# Fitting a nanobody to the rhodanese domain of DUSP8

The starting design was a nanobody (VHH) set against the rhodanese domain of mouse dual specificity protein phosphatase 8.

Target sequence: GPGGPLVIDSRSFVEYNSCHVLSSVNICCSKLVKRRLQQGKVTIAELIQPATRSQVDATEPQDVVVYDQSTRDASVLAADSFLSILLSKLDGCFDSVAILTGGFATFSSCFPGLCE

Starting nanobody: QVQLQESGGGLVQPGGSLRLSCAASGFTFFSFADNWVRQAPEKGLEWVSAITYTRGRTYYKDSVKGRFTVSRDNAKNTLYLQMNSLKPEDAAQYYCAKLDIGSIDGEIYRGQGTQVTVSS

This is the structural model for those sequences.
């Protein structure tokens, strides 16, 4: 049957390893990753391939949800913020892209059983 | 527009059973998981149970494992919670909660809730 949305955790490696949304993929928030995305030197597929090889290889383009720690409204993000840049790059790759309103803080408070 | 309607609450004796339903409409995108949450008077919202959309895996708060069963009928777009062996601490307003990933904000939606009362 059809797969669900791809869930992307855009937080740091330490935050992701501590606790994250079930089955989410980390695109680690770092200065290097941010710069390479901005310069077109790395693609989204390359960033997630080690964690989602079978998903990326086996799935058609799908809908994506992305989250950071606490963003509620993507429209007020600074244009050079990691999440803003990431959303821009994802929009070119997938049918629809949205954020989890309030980020991991809100999600884990509301749905602790869906975190690992 | 997105709408959720919970039903099936009521008054039961300890040890009794209830089956809650949540009818959903207006969603433009499938949620990651469908959830039951509850709120007792003067308490915050408490997550109870979830069923994931893709594989139908179920998850439960420890205190309800073995007593509650979450399920979903995709054809009717309806979420269920079978509650057995009810205890006074289960008394609460129960809500279904969904995340509509197709909306610009990825909003978390809840209905008006349905009241479960367990008489001593």
């Amino acid at each position: 049957g059809p797969g669900g949305p791809l869930v992307i955790d855009s937080r740091s490696f330490v935050e992701y390893n501590s606790c994250h949304v079930l089955s989410s993929v980390n695109i680690c928030c770092s200065k290097l990753v941010k710069r390479r995305l901005q310069q077109g030197k790395v693609t989204i597929a390359e960033l997630i391939q080690p964690a989602t090889r079978s998903q990326v290889d086996a799935t058609e383009p799908q809908d994506v949800v992305v989250y950071d720690q606490s963003t509620r409204d993507a429209s007020v993000l600074a244009a050079d913020s990691f999440l803003s840049i990431l959303l821009s790059k994802l929009d070119g790759c997938f049918d629809s892209v949205a954020i989890l309103t309030g980020g991991f803080a809100t999600f884990s408070s509301c749905f602790p059983g869906l975190c690992e | 527009q997105v709408q959720l309607q919970e039903s099936g609450g009521g008054l039961v004796q300890p040890g009794g059973s209830l089956r809650l339903s949540c009818a959903a409409s207006g969603f433009t995108f499938f949620s990651f998981a469908d959830n039951w949450v509850r709120q007792a008077p003067e308490k915050g919202l408490e997550w109870v149970s979830a069923i994931t959309y893709t594989r139908g895996r179920t998850y439960y708060k420890d205190s309800v494992k073995g007593r509650f069963t979450v399920s979903r009928d995709n054809a009717k777009n309806t979420l269920y919670l079978q509650m057995n062996s009810l205890k006074p601490e289960d008394a609460a307003q129960y809500y279904c909660a969904k995340l509509d990933i197709g909306s610009i904000d990825g909003e978390i939606y809840r209905g008006q809730g349905t009241q479960v009362t367990v008489s001593s």

Numbering runs sequentially along each chain and follows no antibody scheme. Binder F32, A33 and N35 in CDR1, framework W47, and A50 and Y59 in CDR2 covered a largely hydrophobic patch around target F111 and L114. CDR3 reached target P5, V65, L100, T101 and F111. All structures and binding effects described here were computed, and only experiments could confirm them.

## Trial 1: F32R, T54L, I108A

Binder F32 lay against target V7, V21, F107 and L114, T54 in CDR2 grazed the target's N-terminus, and I108 in CDR3 met target F111. Swapping all three was predicted to impair binding. The variant could not be placed reliably, though putting arginine among hydrophobic residues was a plausible cost.

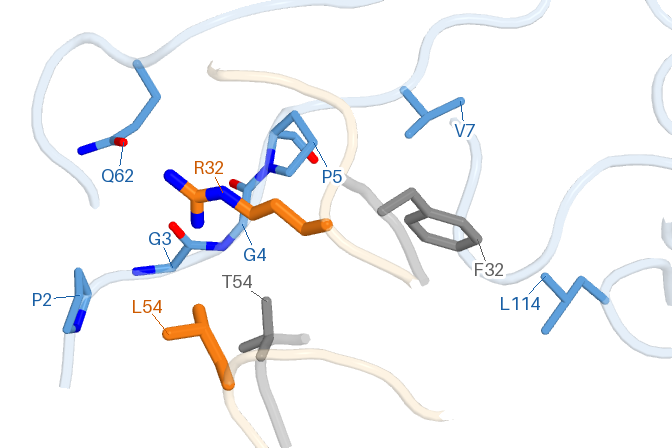
F32R and T54L overlaid on the earlier pose near target P2, V7 and L114, with old side chains gray, new ones orange and target residues blue. Here and below, any dashes link polar atoms that lie close in one sampled model; only those that persist from model to model count as bonds in the text.

## Trial 2: I104R

In CDR3, I104 only brushed target A98. The swap was predicted to be beneficial, and the variant became the current lead. Arginine lightly touched target V97, A98 and I99, so its reach along this strand may have helped, although such faint contacts explain little.

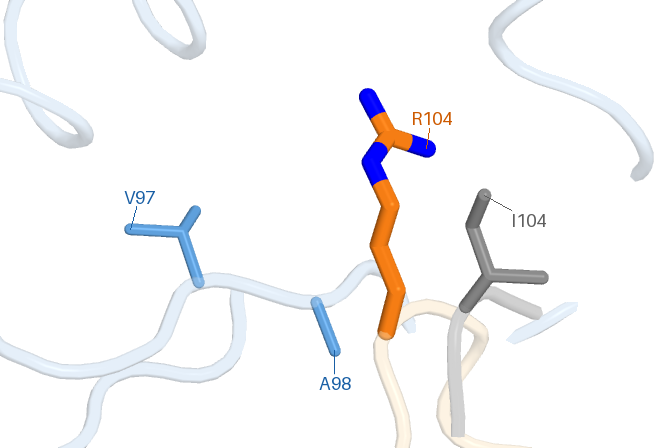
I104R beside target V97 and A98.

## Trial 3: G106A

G106 in CDR3 sat loosely against target residues A98 to T101. With alanine, computed binding went up sharply, and the swap was kept. A106 nestled against target V65 and L100, and its backbone hydrogen-bonded to those of target I99 and T101. The methyl group probably filled a small hydrophobic space while restricting glycine's former flexibility, favoring pairing with the target strand.

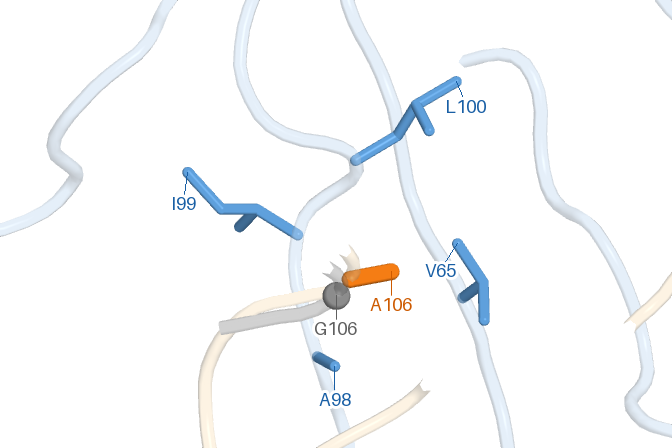
G106A among target V65, A98, I99 and L100.

## Trial 4: N35L, I101D, G102L

Binder N35 contacted target F111; in CDR3, I101 rested on target P5 and V65, and G102 skimmed target A98. The combination was predicted to be strongly deleterious. No dependable pose emerged. Aspartate at a nonpolar contact was one possible cause, but either leucine could have contributed.

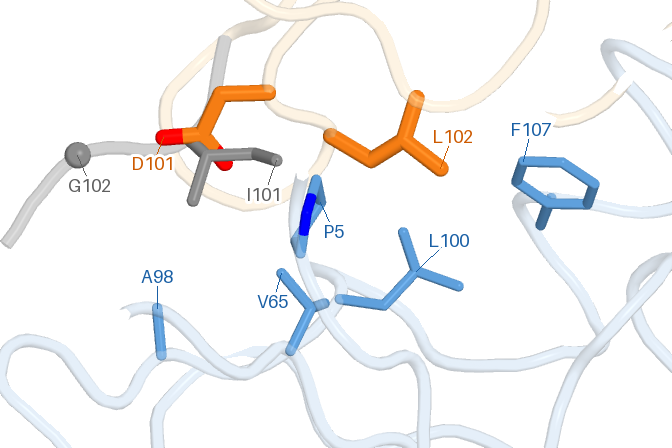
I101D and G102L near target P5, V65 and A98.

## Trial 5: Y59H, R104I, I108V

In the current lead, Y59 covered target L22 and L114, R104 paired its backbone with target I99, and I108 leaned on target C110 and F111. The variant was far inferior by the score, and its placement was uncertain. Shrinking two side chains at hydrophobic contacts may have compounded the loss of the helpful arginine.

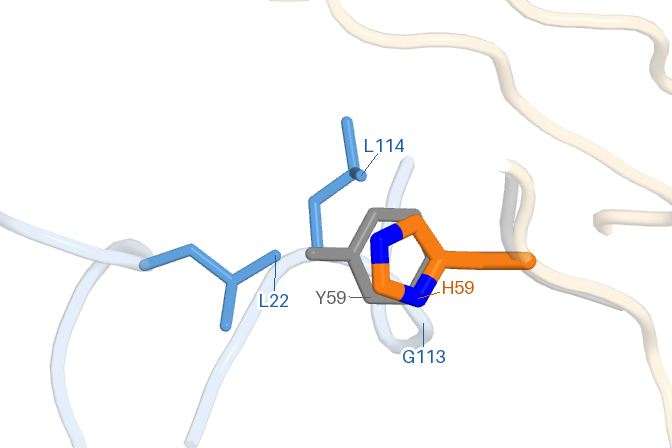
Y59H overlaid on the earlier pose beside target L22, G113 and L114.

## Trial 6: T54F

Binder T54 made glancing contact with target P2, G3 and G4. The swap was predicted to be neutral and was not retained. Phenylalanine settled against target G3, but a glycine in a terminal loop presumably offered the ring little surface to bury.

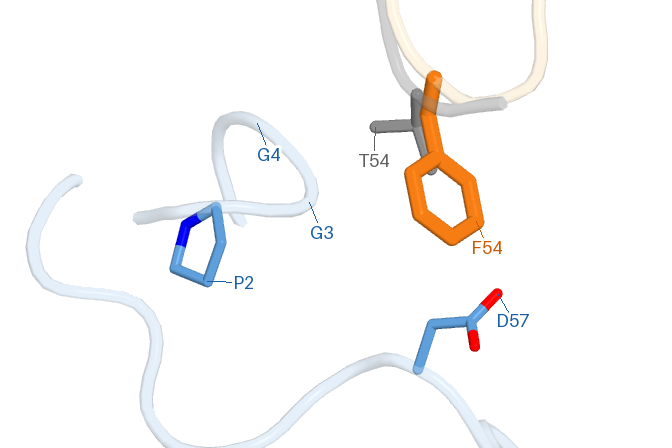
T54F near target P2, G3, G4 and D57.

## Trial 7: I101V, S103R, D105T

Within CDR3, I101 contacted target P5 and V65, S103 grazed target V97, and D105 lay loosely by target A98, I99 and T101. The modelled interface improved, and all three swaps entered the current lead. V101 retained only target V65, R103 brushed target D95 to A98, and T105 kept the same light contacts, while binder F32 lost target L114. These changes did not explain the gain or single out a swap.

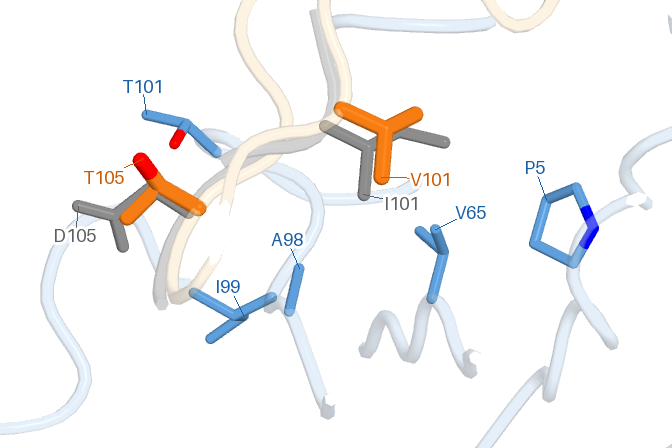
I101V and D105T with target P5, V65, I99 and T101.

## Trial 8: N35W, R104W, T105M

Binder N35 adjoined target F111, R104 was backbone-bonded to target I99, and T105 skimmed the same strand. Computed binding went down steeply. Without a trustworthy pose the cause remained open, although bulky replacements might have crowded the hydrophobic patch or disturbed the strand pairing.

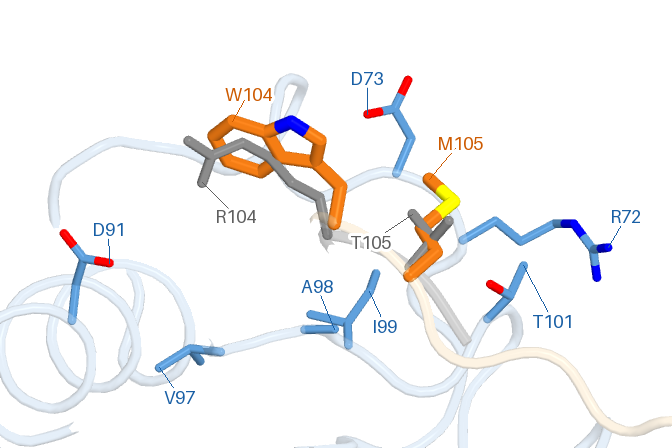
R104W and T105M near target V97, A98, I99 and T101.

## Trial 9: A97V, A106F, I108L

In CDR3, A97 touched target F111, A106 fitted against target V65 and L100 while pairing with the strand, and I108 met target C110 and F111. The swaps were predicted to impair binding severely, and no reliable arrangement was found. Phenylalanine may have overfilled the space that suited A106, but its effect was not isolated.

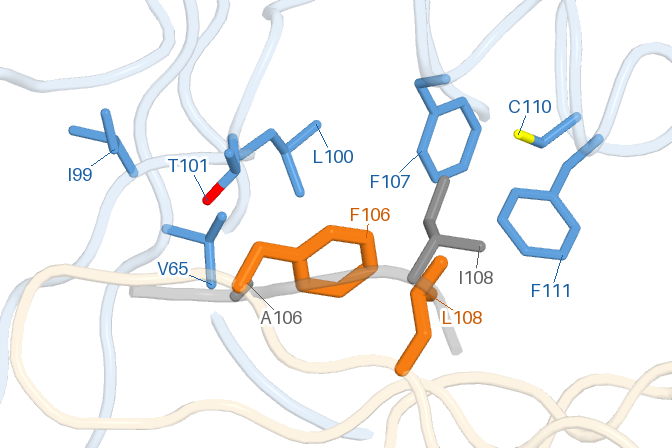
A106F and I108L with target V65, L100, C110 and F111.

## Trial 10: F32S, N35E, Y59F

Binder F32 rested on target V7 and F107, N35 on target F111, and Y59 on target L22 and L114. The modelled interface deteriorated markedly. S32 touched target P5 instead, while E35 and F59 kept their partners. Binder W47 lost target F111, L99 moved from target L100 to F111, and E107 gained a hydrogen bond to target T101. Removing an aromatic ring and adding charge at the hydrophobic patch plausibly outweighed that bond.

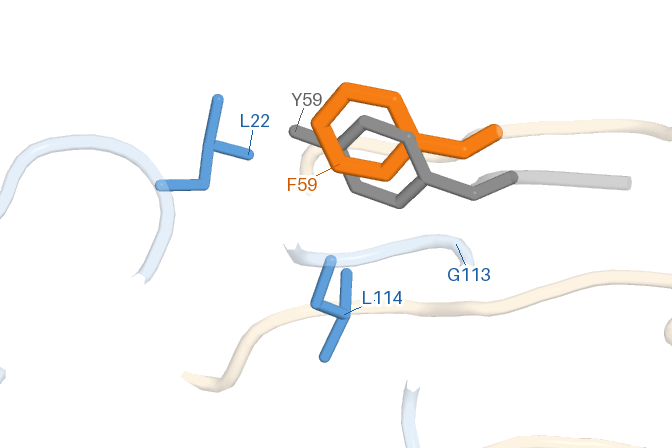
Y59F beside target L22, G113 and L114.

## Trial 11: N35M, A50W, A97G

Binder N35 and A97 both contacted target F111, and A50 met target L114. The set was predicted to be highly deleterious. The nanobody shifted: W50 reached target P5, G97 had no lasting contact, and W47 left target F111 and P112, although M35 stayed on F111. Tryptophan may have been too large for the original fit.

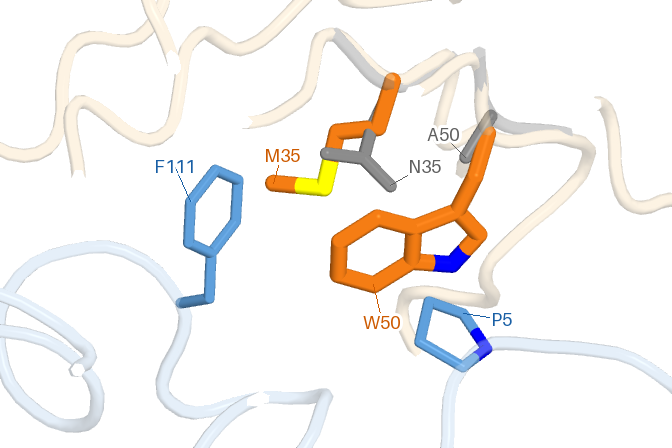
N35M and A50W near target P5 and F111, with the old binder overlaid on the new pose.

## Trial 12: F30Y, R57N, D100I

F30 in CDR1 lay on target P5, whereas R57 in CDR2 and D100 in CDR3 had no persistent target partner. The swaps were predicted to improve binding and were carried forward. Y30 preserved the proline contact and added a hydrogen bond to target D63, an opportunity supplied by its hydroxyl. N57 and I100 remained unengaged, but indirect contributions could not be excluded.

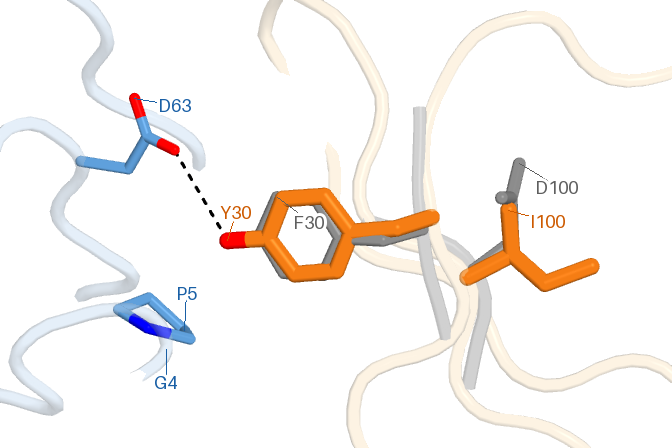
F30Y and D100I with target G4, P5 and D63.

## Trial 13: R103S

Binder R103 lightly touched target S96, V97 and A98. Restoring serine left computed binding essentially unchanged, so the current lead kept arginine. Serine made the same faint contacts, suggesting that the long charged side chain added little here.

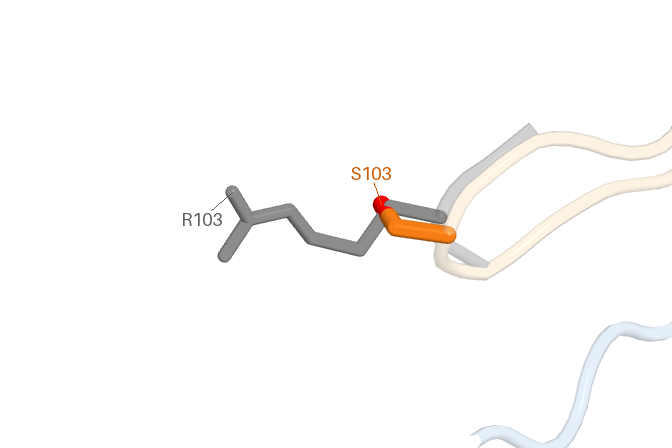
R103S, with no target residue close enough to be drawn.

## Trial 14: N35L, Y59H, E107D

Binder N35 met target F111, Y59 spanned target L22 and L114, and E107 in CDR3 grazed target T101. Computed binding fell substantially. L35 kept its partner and D107 hydrogen-bonded to target T101, but H59 lost target L22 and W47 lost target F111. Poorer coverage of the hydrophobic patch was a likely reason.

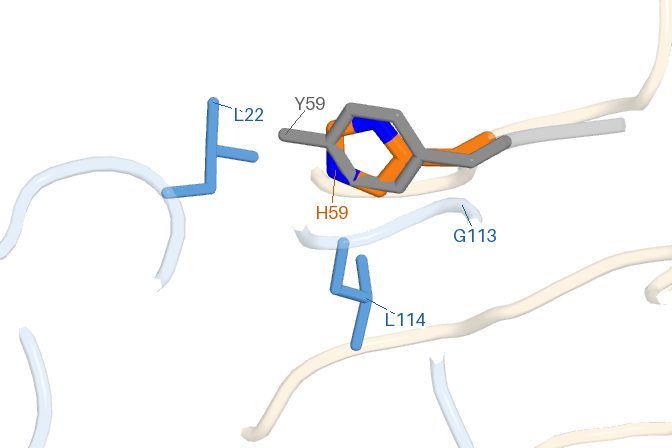
Y59H near target L22, G113 and L114.

## Trial 15: A33V, Y53W, R55G

Binder A33 brushed target L114; in CDR2, Y53 lay against target P2 and G4, and R55 skimmed target D57. The combination was predicted to be neutral and was set aside. V33 drew closer to target L114 and Y30 to target D63, while W53 and G55 made no lasting contacts. Gains and losses may have cancelled.

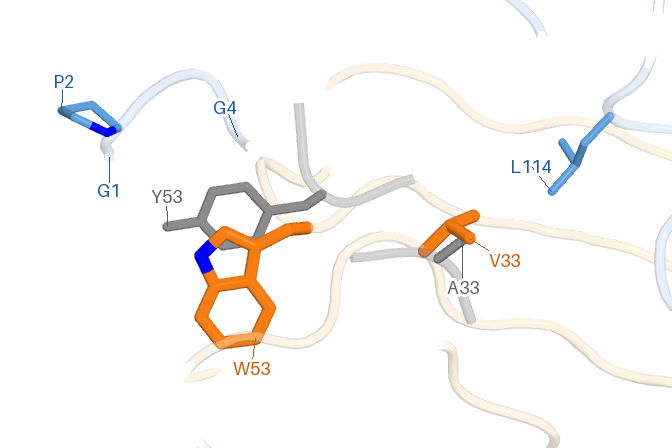
Y53W and A33V with target G1, P2, G4 and L114.

## Trial 16: A33V, A50F, I108S

Binder A33 grazed target L114, A50 pressed against it, and I108 covered target C110 and F111. The variant was much inferior by the score. All three replacements kept those partners and V33 added target F111, but binder Y30, W47 and Y59 lost target P5, F111 and L22, respectively. Extra bulk may have displaced neighbors, while serine offered less nonpolar surface.

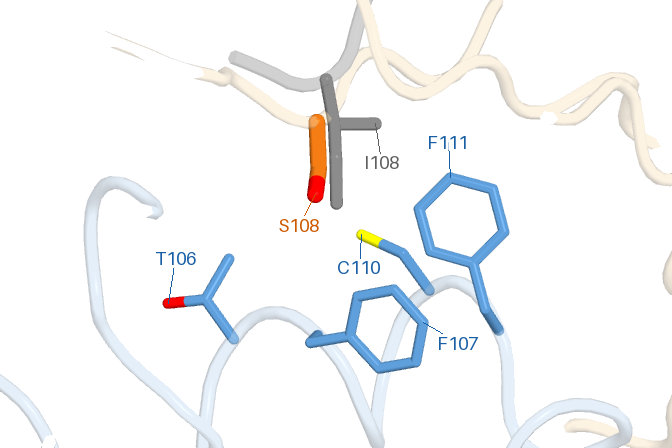
I108S beside target T106, F107, C110 and F111.

## Trial 17: T105I

Binder T105 sat loosely by target A98, I99 and T101. Computed binding stayed about level, and threonine was retained. Isoleucine touched the same residues just as lightly, and binder A106 lost contact with target L100. Added hydrophobicity apparently found little use here.

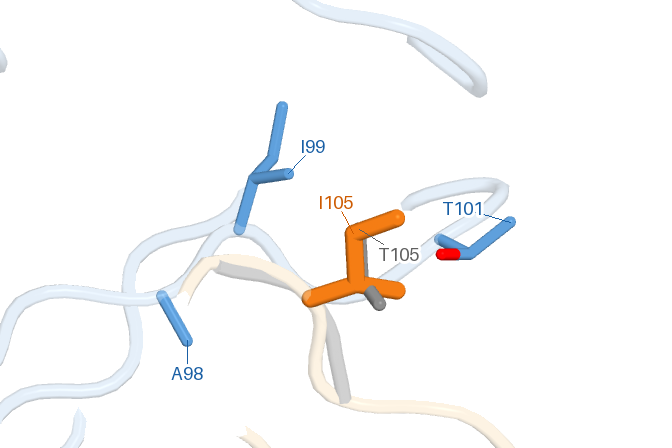
T105I beside target A98, I99 and T101.

## Trial 18: I108D

Binder I108 rested against target C110 and F111. This single swap was predicted to be strongly deleterious. Aspartate retained only target F111, and binder A106 lost part of its hydrogen bonding to target T101, although F32 gained target V21. A carboxylate is costly to strip of water, so it probably suited this nonpolar site poorly and unsettled the adjoining loop.

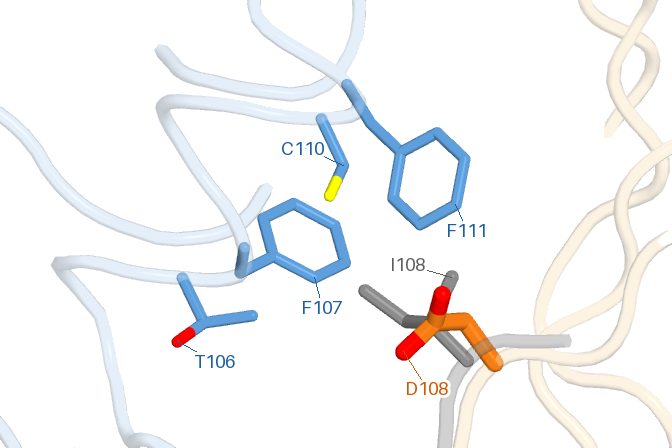
I108D near target T106, F107, C110 and F111.

## The final design and what the target favors

The best design came from trial 12 and was far superior to the start by the score, with a confidently modelled interface. It carried F30Y, R57N, D100I, I101V, S103R, I104R, D105T and G106A.

Final nanobody: QVQLQESGGGLVQPGGSLRLSCAASGFTFYSFADNWVRQAPEKGLEWVSAITYTRGNTYYKDSVKGRFTVSRDNAKNTLYLQMNSLKPEDAAQYYCAKLIVGRRTAEIYRGQGTQVTVSS

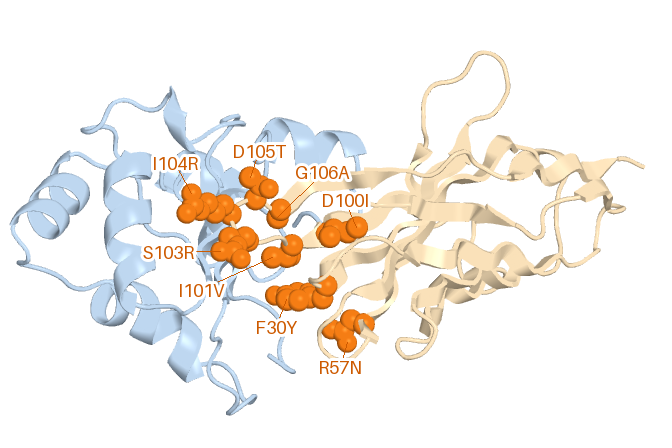
The final complex, with the target pale blue, the binder pale orange and side chains that differ from the start as orange spheres.

The predictions favor a CDR3 that pairs its backbone with target I99 and T101. Alanine at binder position 106, fitted against target V65 and L100, had the clearest support, followed by arginine at 104. Tyrosine at 30, reaching target D63, may also help.

They also favor close coverage of target F111 and L114 by aromatic binder W47 and Y59, compact N35, A50 and A97, and hydrophobic I108, with F32 on nearby target V7. Aspartate at binder 108 was the clearest thing to avoid. Bulk at 50 or 106, polar residues at 32, histidine at 59 and replacements of N35 also fared poorly, though only ever tested alongside other swaps. Binder positions 54, 103 and 105 tolerated the single swaps tried, with no predicted gain.